The surface we are looking at is a patchwork of helices, strands and loops, rich in methionine, proline and aromatic side chains, with acidic groups among them. It belongs to an effector-binding domain-containing protein from Actinoplanes, and a 90-residue helical minibinder covers it.

Target sequence: MEPTIVQCAEQPYVGRRESITMIEFARVADHLPTMFSGLAQRGVHVTGAPFFRYRMIDMAAEMVVEAGIPVAGPVQVEPPLFVDKLPAGRYATVTHVGHPDGLMAVTARLLDWAQRKGLAWDMTPTPTGERWSARLEILMTNPAEQPDMHKWETVLLFKLAD

Starting binder: NLEEIRRRMEELFQQNKTDALEMLPSLAQLKAELAQFIEDNGIDEISDEALEEYEEKREEIVEKYEEKFEDLADKYKEIAEEYKEELKKQ

Structure prediction before any mutation:
Amino acid sequence: MEPTIVQCAEQPYVGRRESITMIEFARVADHLPTMFSGLAQRGVHVTGAPFFRYRMIDMAAEMVVEAGIPVAGPVQVEPPLFVDKLPAGRYATVTHVGHPDGLMAVTARLLDWAQRKGLAWDMTPTPTGERWSARLEILMTNPAEQPDMHKWETVLLFKLAD
Amino acid sequence: NLEEIRRRMEELFQQNKTDALEMLPSLAQLKAELAQFIEDNGIDEISDEALEEYEEKREEIVEKYEEKFEDLADKYKEIAEEYKEELKKQ
Repeated sequence: MEPTIVQCAEQPYVGRRESITMIEFARVADHLPTMFSGLAQRGVHVTGAPFFRYRMIDMAAEMVVEAGIPVAGPVQVEPPLFVDKLPAGRYATVTHVGHPDGLMAVTARLLDWAQRKGLAWDMTPTPTGERWSARLEILMTNPAEQPDMHKWETVLLFKLAD
Repeated sequence: NLEEIRRRMEELFQQNKTDALEMLPSLAQLKAELAQFIEDNGIDEISDEALEEYEEKREEIVEKYEEKFEDLADKYKEIAEEYKEELKKQ
């Protein structure tokens, strides 16, 4: 699919943050089923698909990644959960239909497309990595309802500089 | 060179993420089954036996990926050593 630019409103979410090495992604991903069931049990209104939010990308050192579930408004949660907001503004987005093993290629296409368009990311370089304002991978497909990963939809949603 | 090492790290990260996501259908299904069991039996508290069965099944799911995670850890150790050596040249 071809990338596009969308304007997004500010979006509250309940998050769980992990500092991981690049081989520990399961520590973040494993939180999603528990977070969903906990919020549902409390009657919290979930307003969209769960996502991963990358705060820091440093393959040689520290990846700071959140598991997130969008919610309608203020929610009281206990640590290690927190409430935060996705910033309002312009985002570059593309949808991947298929197995998540294709996400590296789709990500490269989105980054290249933005570069060709002269767009700037809301990202600050660090000596060995990148700090992103909002860089999301949104799981549009519920794994419990569709276990065949070749039928999954994943939306990339990356914040552009204002 | 440093750029080649970074590319290999990105590939390893994508492989790790894919492996982690492959567990989600099974873990989500198991969690849904536990929630349904609680609702069907109208219980305030899950029995110790039901919790032990849930944990046993969860461990079985994680065990399917143990070899993959060990293989990735070995590859990461190699790449980290290569990265360290390449930085000394810079």

Nobody has measured binding here: every structure and every outcome is a computer prediction. Each mutant alters the binder and is built on, and compared with, the running best, initially the starting design.

Binder Arg7, in the first helix, only grazes target Met104. After R7L, how well does the binder bind? Probably about as well as before. Leucine also just brushes Met104, suggesting a peripheral position. Binder Lys31 gains a hydrogen bond to target Thr34, but the starting design remains the running best.

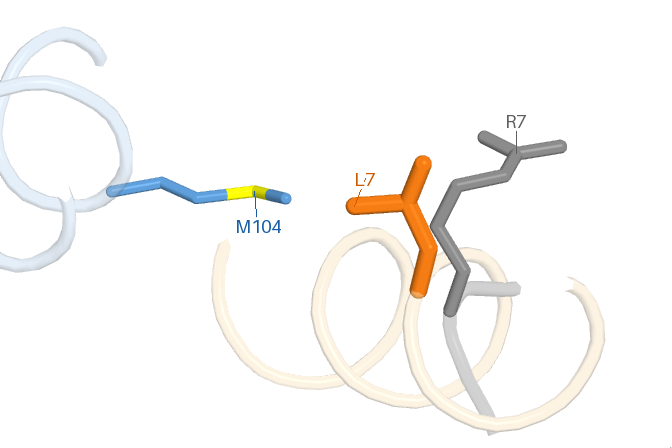
R7L beside target Met104, with the old side chain gray, the new one orange and the target's residues blue. Dashes in these pictures mark polar contacts in a single prediction; a bond that most other predictions lack is treated as absent in the text.

Binder Arg8 has no lasting contact, Met9 rests against target Met22 and Met59, and binder Met23 skims target Ala26 and Asp30. Where does a mutant combining R8K, M9Q and M23K stand? It is predicted to be ahead, and we keep all three. Lys8 stays free, Gln9 retains both methionines, and Lys23 forms a salt bridge with Asp30. Binder Tyr65 and Phe69 also reach target Ala26 and Ile23, respectively. The charge pair is a plausible cause, though we cannot separate the mutations' effects.

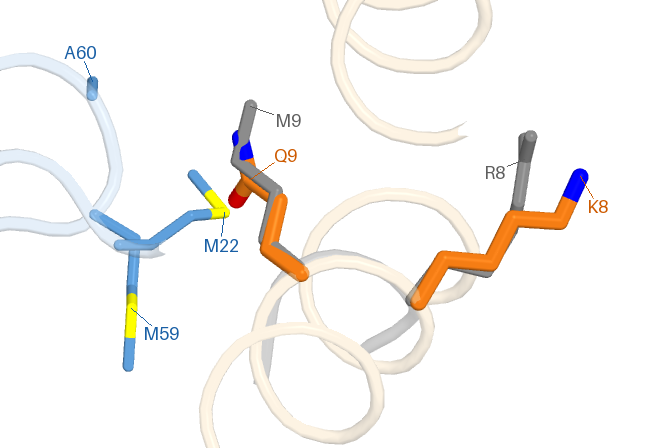
M9Q and R8K, with target Met22, Met59 and Ala60.

Binder Glu10 lies against target Met104. Does E10A give the target a stronger partner? No, the prediction is an equivalent one, so Glu10 stays. Alanine still touches Met104, a contact that apparently needs neither length nor charge.

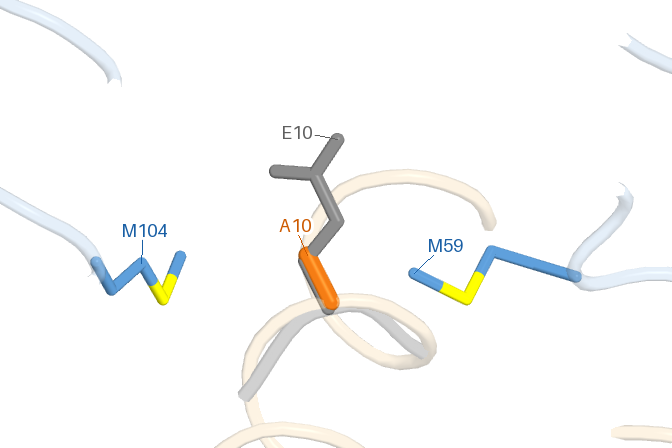
E10A, with target Met59 and Met104.

Binder Lys17 leans on target Phe25 and Glu137, makes a salt bridge with that glutamate, and hydrogen-bonds to Tyr54. Is binding up, down or flat after K17P? Far down, as computed. The mutant cannot be placed reliably on the target, leaving no contacts to inspect. Proline removes the charge and a backbone hydrogen-bond donor within the helix, and either loss could matter.

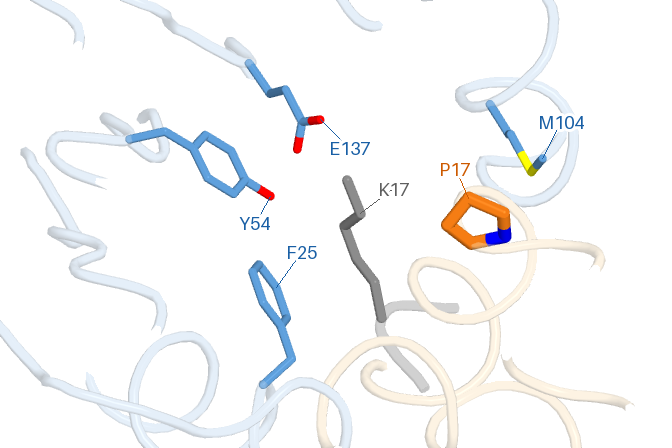
K17P laid onto the earlier design's pose, with target Phe25, Tyr54 and Glu137.

Binder Asn16 touches target Ile23 and hydrogen-bonds to the backbone of Ile23, Glu24 and Phe25. Does N16S improve on the running best? Yes, predicted binding improves, and serine is carried forward. It keeps these contacts except the bond to Glu24, while binder Arg6 reaches target Met59 and binder Leu72 meets Ile23. A compact polar group may let the helix settle comfortably against this loop.

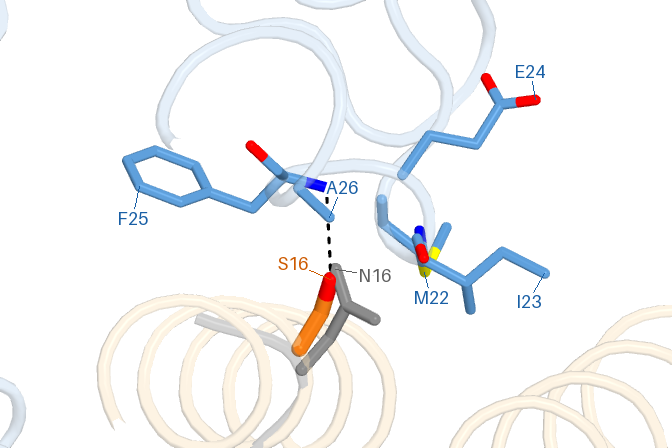
N16S, with the target stretch from Met22 to Ala26.

Return to binder Lys17, with its target partners Phe25, Tyr54 and Glu137. How well does the binder hold after K17E? Probably far less well, and again no trustworthy arrangement of the complex emerges. Glutamate suits a helix but would put negative charge beside Glu137. Taken with the proline result, this suggests that lysine's own interactions matter.

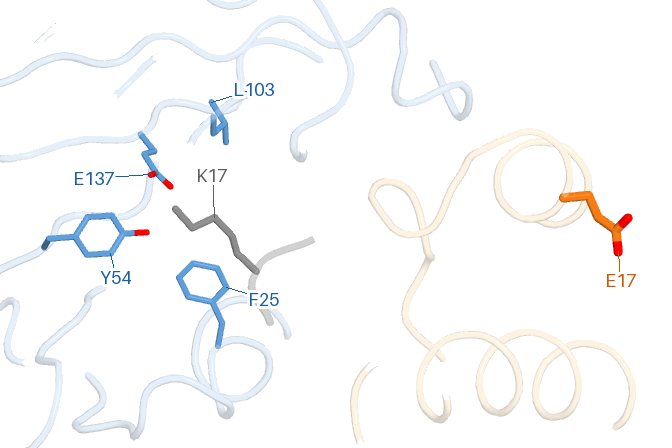
K17E superimposed on the earlier design's pose, with target Phe25, Tyr54 and Glu137.

Binder Phe13 nestles among target Met22, Phe25, Tyr54, Met59 and Met63. Where does F13A put us relative to the running best? Behind, by prediction. Alanine reaches only Met22, and binder Arg6 loses Met59. A methyl group presumably leaves empty much of the hydrophobic pocket that the ring fills.

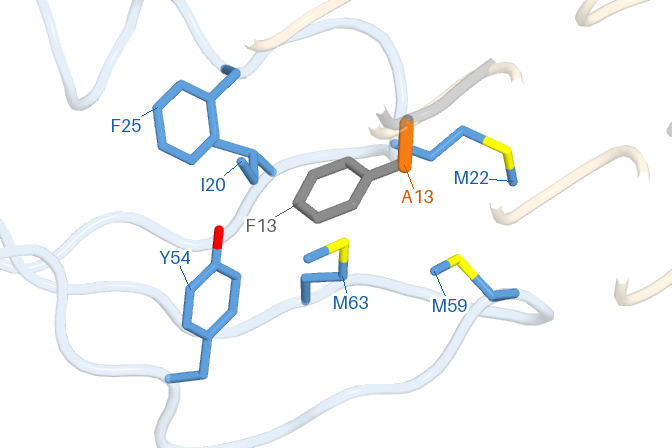
F13A, with target Met22, Phe25, Tyr54, Met59 and Met63.

Binder Ser16 sits against target Ile23 and bonds to the backbone of Ile23 and Phe25. Would S16R make a stronger partner? No, we expect a weaker one. Arginine holds Ile23 but loses the Phe25 bond. Binder Arg6 and Leu72 lose their packing, and Gln14 its bond to the backbone of target Met104, although binder Leu27 and Lys31 pick up target Asp30 and Ser37. The long side chain may be nudging the helix out of place.

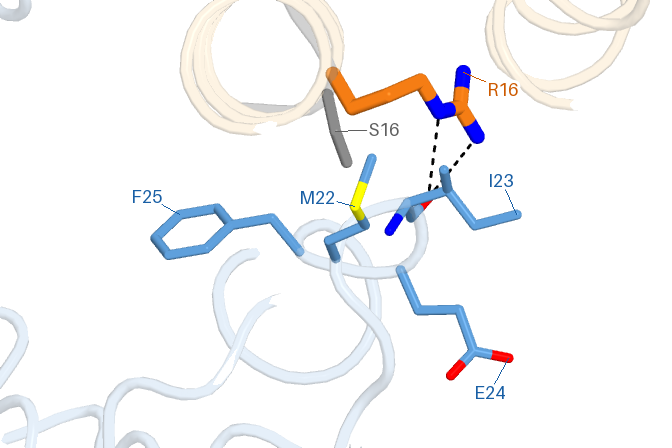
S16R, with target Met22, Ile23, Glu24 and Phe25.

Binder Leu12 covers target Met22 and Ile23. Up, down or flat after L12S? Modelled binding is sharply down. Serine hardly reaches Met22 and misses Ile23, and binder Arg6 leaves target Met59. A small polar group is probably poor cover for these greasy side chains.

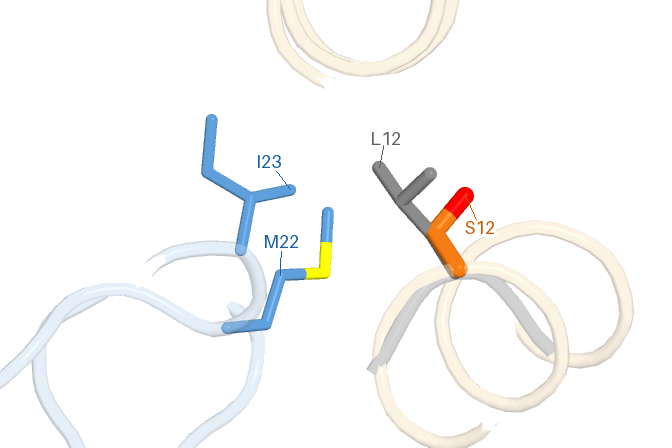
L12S, with target Met22 and Ile23.

Consider binder Glu10 again, against target Met104. Is binding improved with E10P? No, it is predicted to decline. Proline makes only glancing contact with target Met59 and Met104, and binder Arg6 loses Met59. Since alanine is tolerated here, the likely trouble is proline's disturbance of the helix.

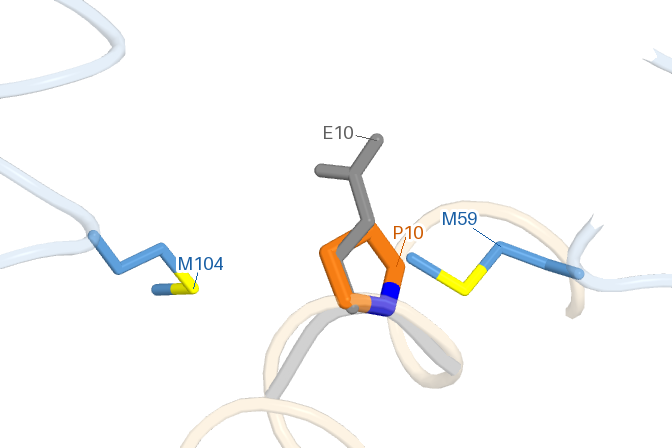
E10P, with target Met59 and Met104.

Binder Gln9 touches target Met22 and Met59, binder Thr18 hydrogen-bonds to target Asp101, and binder Ala28 meets target Ala144. After Q9F, T18F and A28V together, how well does it bind? Probably less well. Phe9 keeps both methionines, Phe18 trades the hydrogen bond for packing against target His99 and Asp101, and Val28 adds target Pro33. Meanwhile binder Leu12 loses Met22, Phe13 loses Met59, and Gln14 loses its bond to target Met104. Added bulk may unseat established contacts, but no single mutation can be blamed.

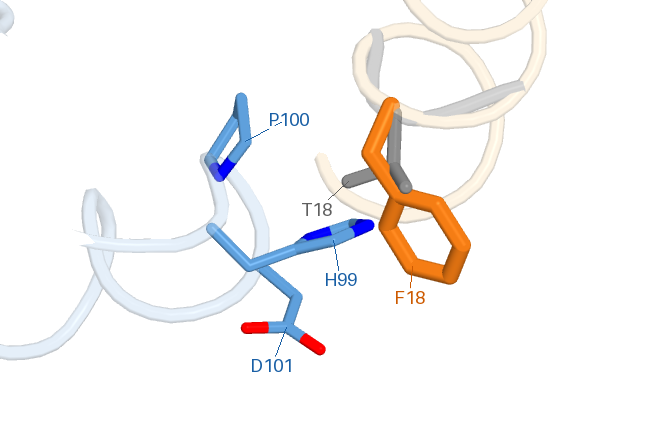
T18F, with target His99, Pro100 and Asp101.

Back to binder Ser16, bonded to the backbone of target Ile23 and Phe25. Where does the S16I mutant stand? In the prediction, behind the running best. Isoleucine touches target Met22 and Ile23, but the hydrogen bonds vanish. Binder Thr18 gains packing against target Asp101, while binder Arg6, Leu12 and Gln14 give up contacts. Lacking a polar group, isoleucine seems unable to satisfy the loop's backbone.

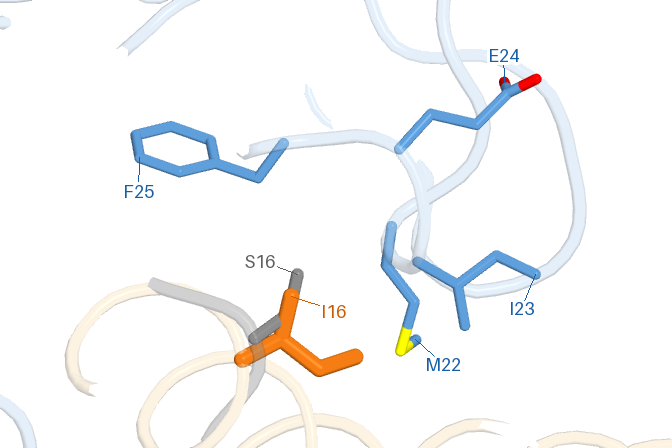
S16I, with target Met22, Ile23, Glu24 and Phe25.

Binder Lys31 has no persistent contact in the running best. Does K31L offer the target a stronger partner? No, a comparable one is expected, so lysine stays. Leucine lies against target Pro33, Thr34 and Ser37, while binder Arg6 loses target Met59. Extra contact at this edge apparently brings no net benefit.

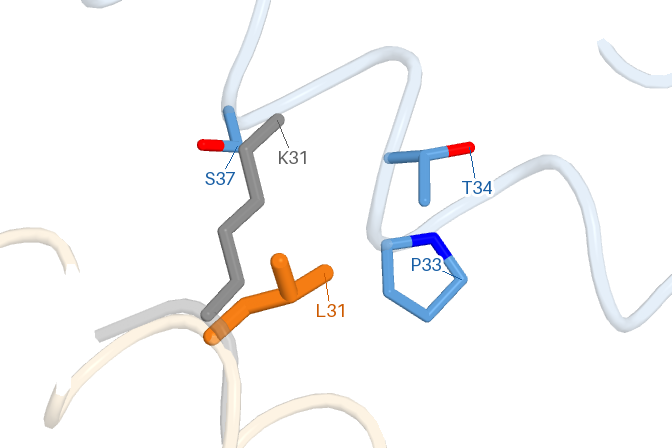
K31L, with the old binder laid onto the new pose beside target Pro33, Thr34 and Ser37.

Binder Pro25, within the first helix, rests on target Pro143, Pro147 and Trp152. Does P25L improve binding? Yes, computed binding improves, and this becomes the running best. Leucine keeps those partners and adds target Met149. Binder Leu21 gains target Leu139, and binder Ala28 and Gln29 engage Pro143, the latter through a hydrogen bond to its backbone. Some packing by binder Arg6, Lys17 and Leu24 is lost. Leucine probably fills this hydrophobic patch more fully, and removing proline may also steady the helix.

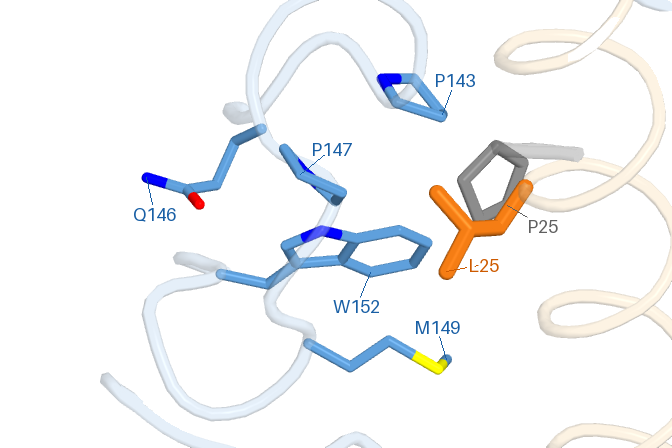
P25L, with target Pro143, Pro147, Met149 and Trp152.

Binder Glu70, in the second helix, has no regular partner on the target. Up, down or flat with E70G? Flat, as predicted, and Glu70 stays. Glycine finds no partner either, so the position is probably too remote to matter much.

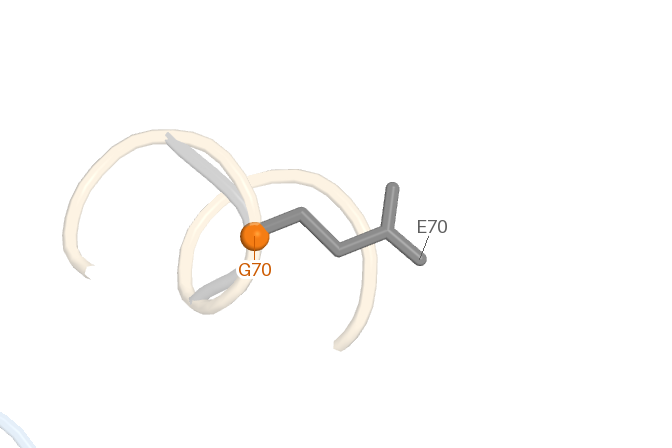
E70G, with no target residue near enough to draw.

Binder Glu11 touches target Met104, and binder Lys75 has no stable contact. Binder Ser16 lies against target Ile23, now bonding to the backbone of Met22, Ile23 and Phe25. How does the binder fare after E11Q, S16N and K75I? It probably binds about as well, and none is kept. Gln11 retains Met104, Ile75 stays free, and Asn16 touches Met22 and Ile23 while bonding to the backbone from Ile23 to Phe25. Binder Lys17 regains packing against target Glu137, but binder Leu21 and Leu72 lose target Leu139 and Ile23. Serine's earlier advantage may depend on context, or the accompanying mutations may offset its loss.

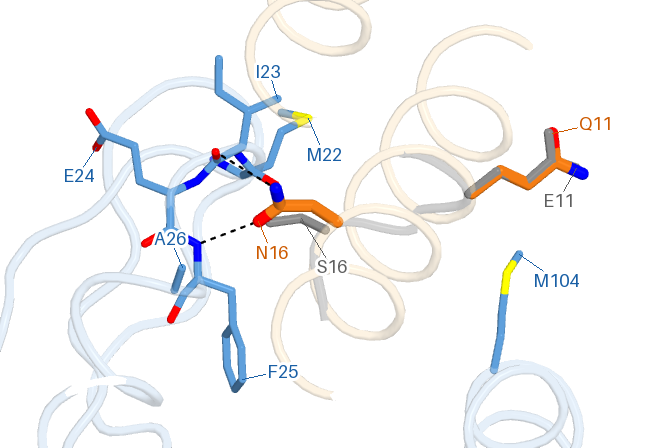
S16N and E11Q, with target Met22 through Ala26 and Met104.

The best design overall therefore carries R8K, M9Q, N16S, M23K and P25L. It is predicted to bind far better than the start, and its interface is modelled with confidence.

Final binder: NLEEIRRKQEELFQQSKTDALEKLLSLAQLKAELAQFIEDNGIDEISDEALEEYEEKREEIVEKYEEKFEDLADKYKEIAEEYKEELKKQ

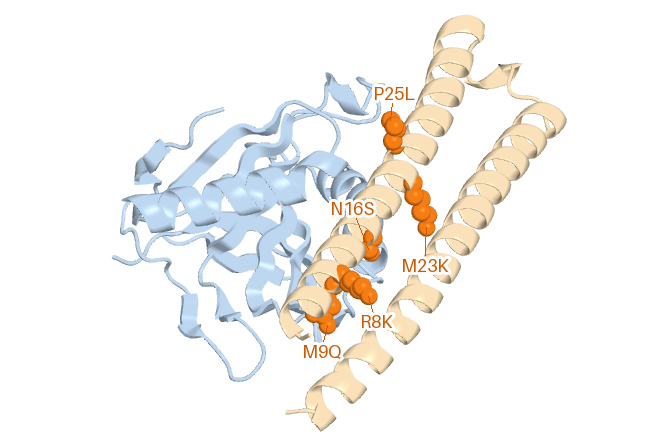
The whole final complex, with the target pale blue, the binder pale orange and the side chains that differ from the start as orange spheres.

So what does this target want? The predictions favor a long helix carrying most of the interface, supported by Phe69, Leu72, Tyr76 and Tyr83 from a second helix. They favor substantial hydrophobic side chains at binder positions 12, 13 and 25: leucine over target Met22 and Ile23, an aromatic ring in the pocket by target Phe25 and Tyr54, and leucine against target Met149 and Trp152. Binder position 17 calls for lysine facing target Glu137, and position 16 for a small hydrogen-bonding residue, serine or perhaps asparagine, against the loop backbone. Lysine at binder position 23, opposite target Asp30, may help too, though it is never tested alone.

And what should we avoid? The predictions go against shrinking binder Leu12 or Phe13, reversing the charge at 17, placing bulky or nonpolar residues at 16, and putting proline in the contact helix. Adding hydrophobic bulk around the edges brings no predicted gain in these mutants, even where it makes new contacts.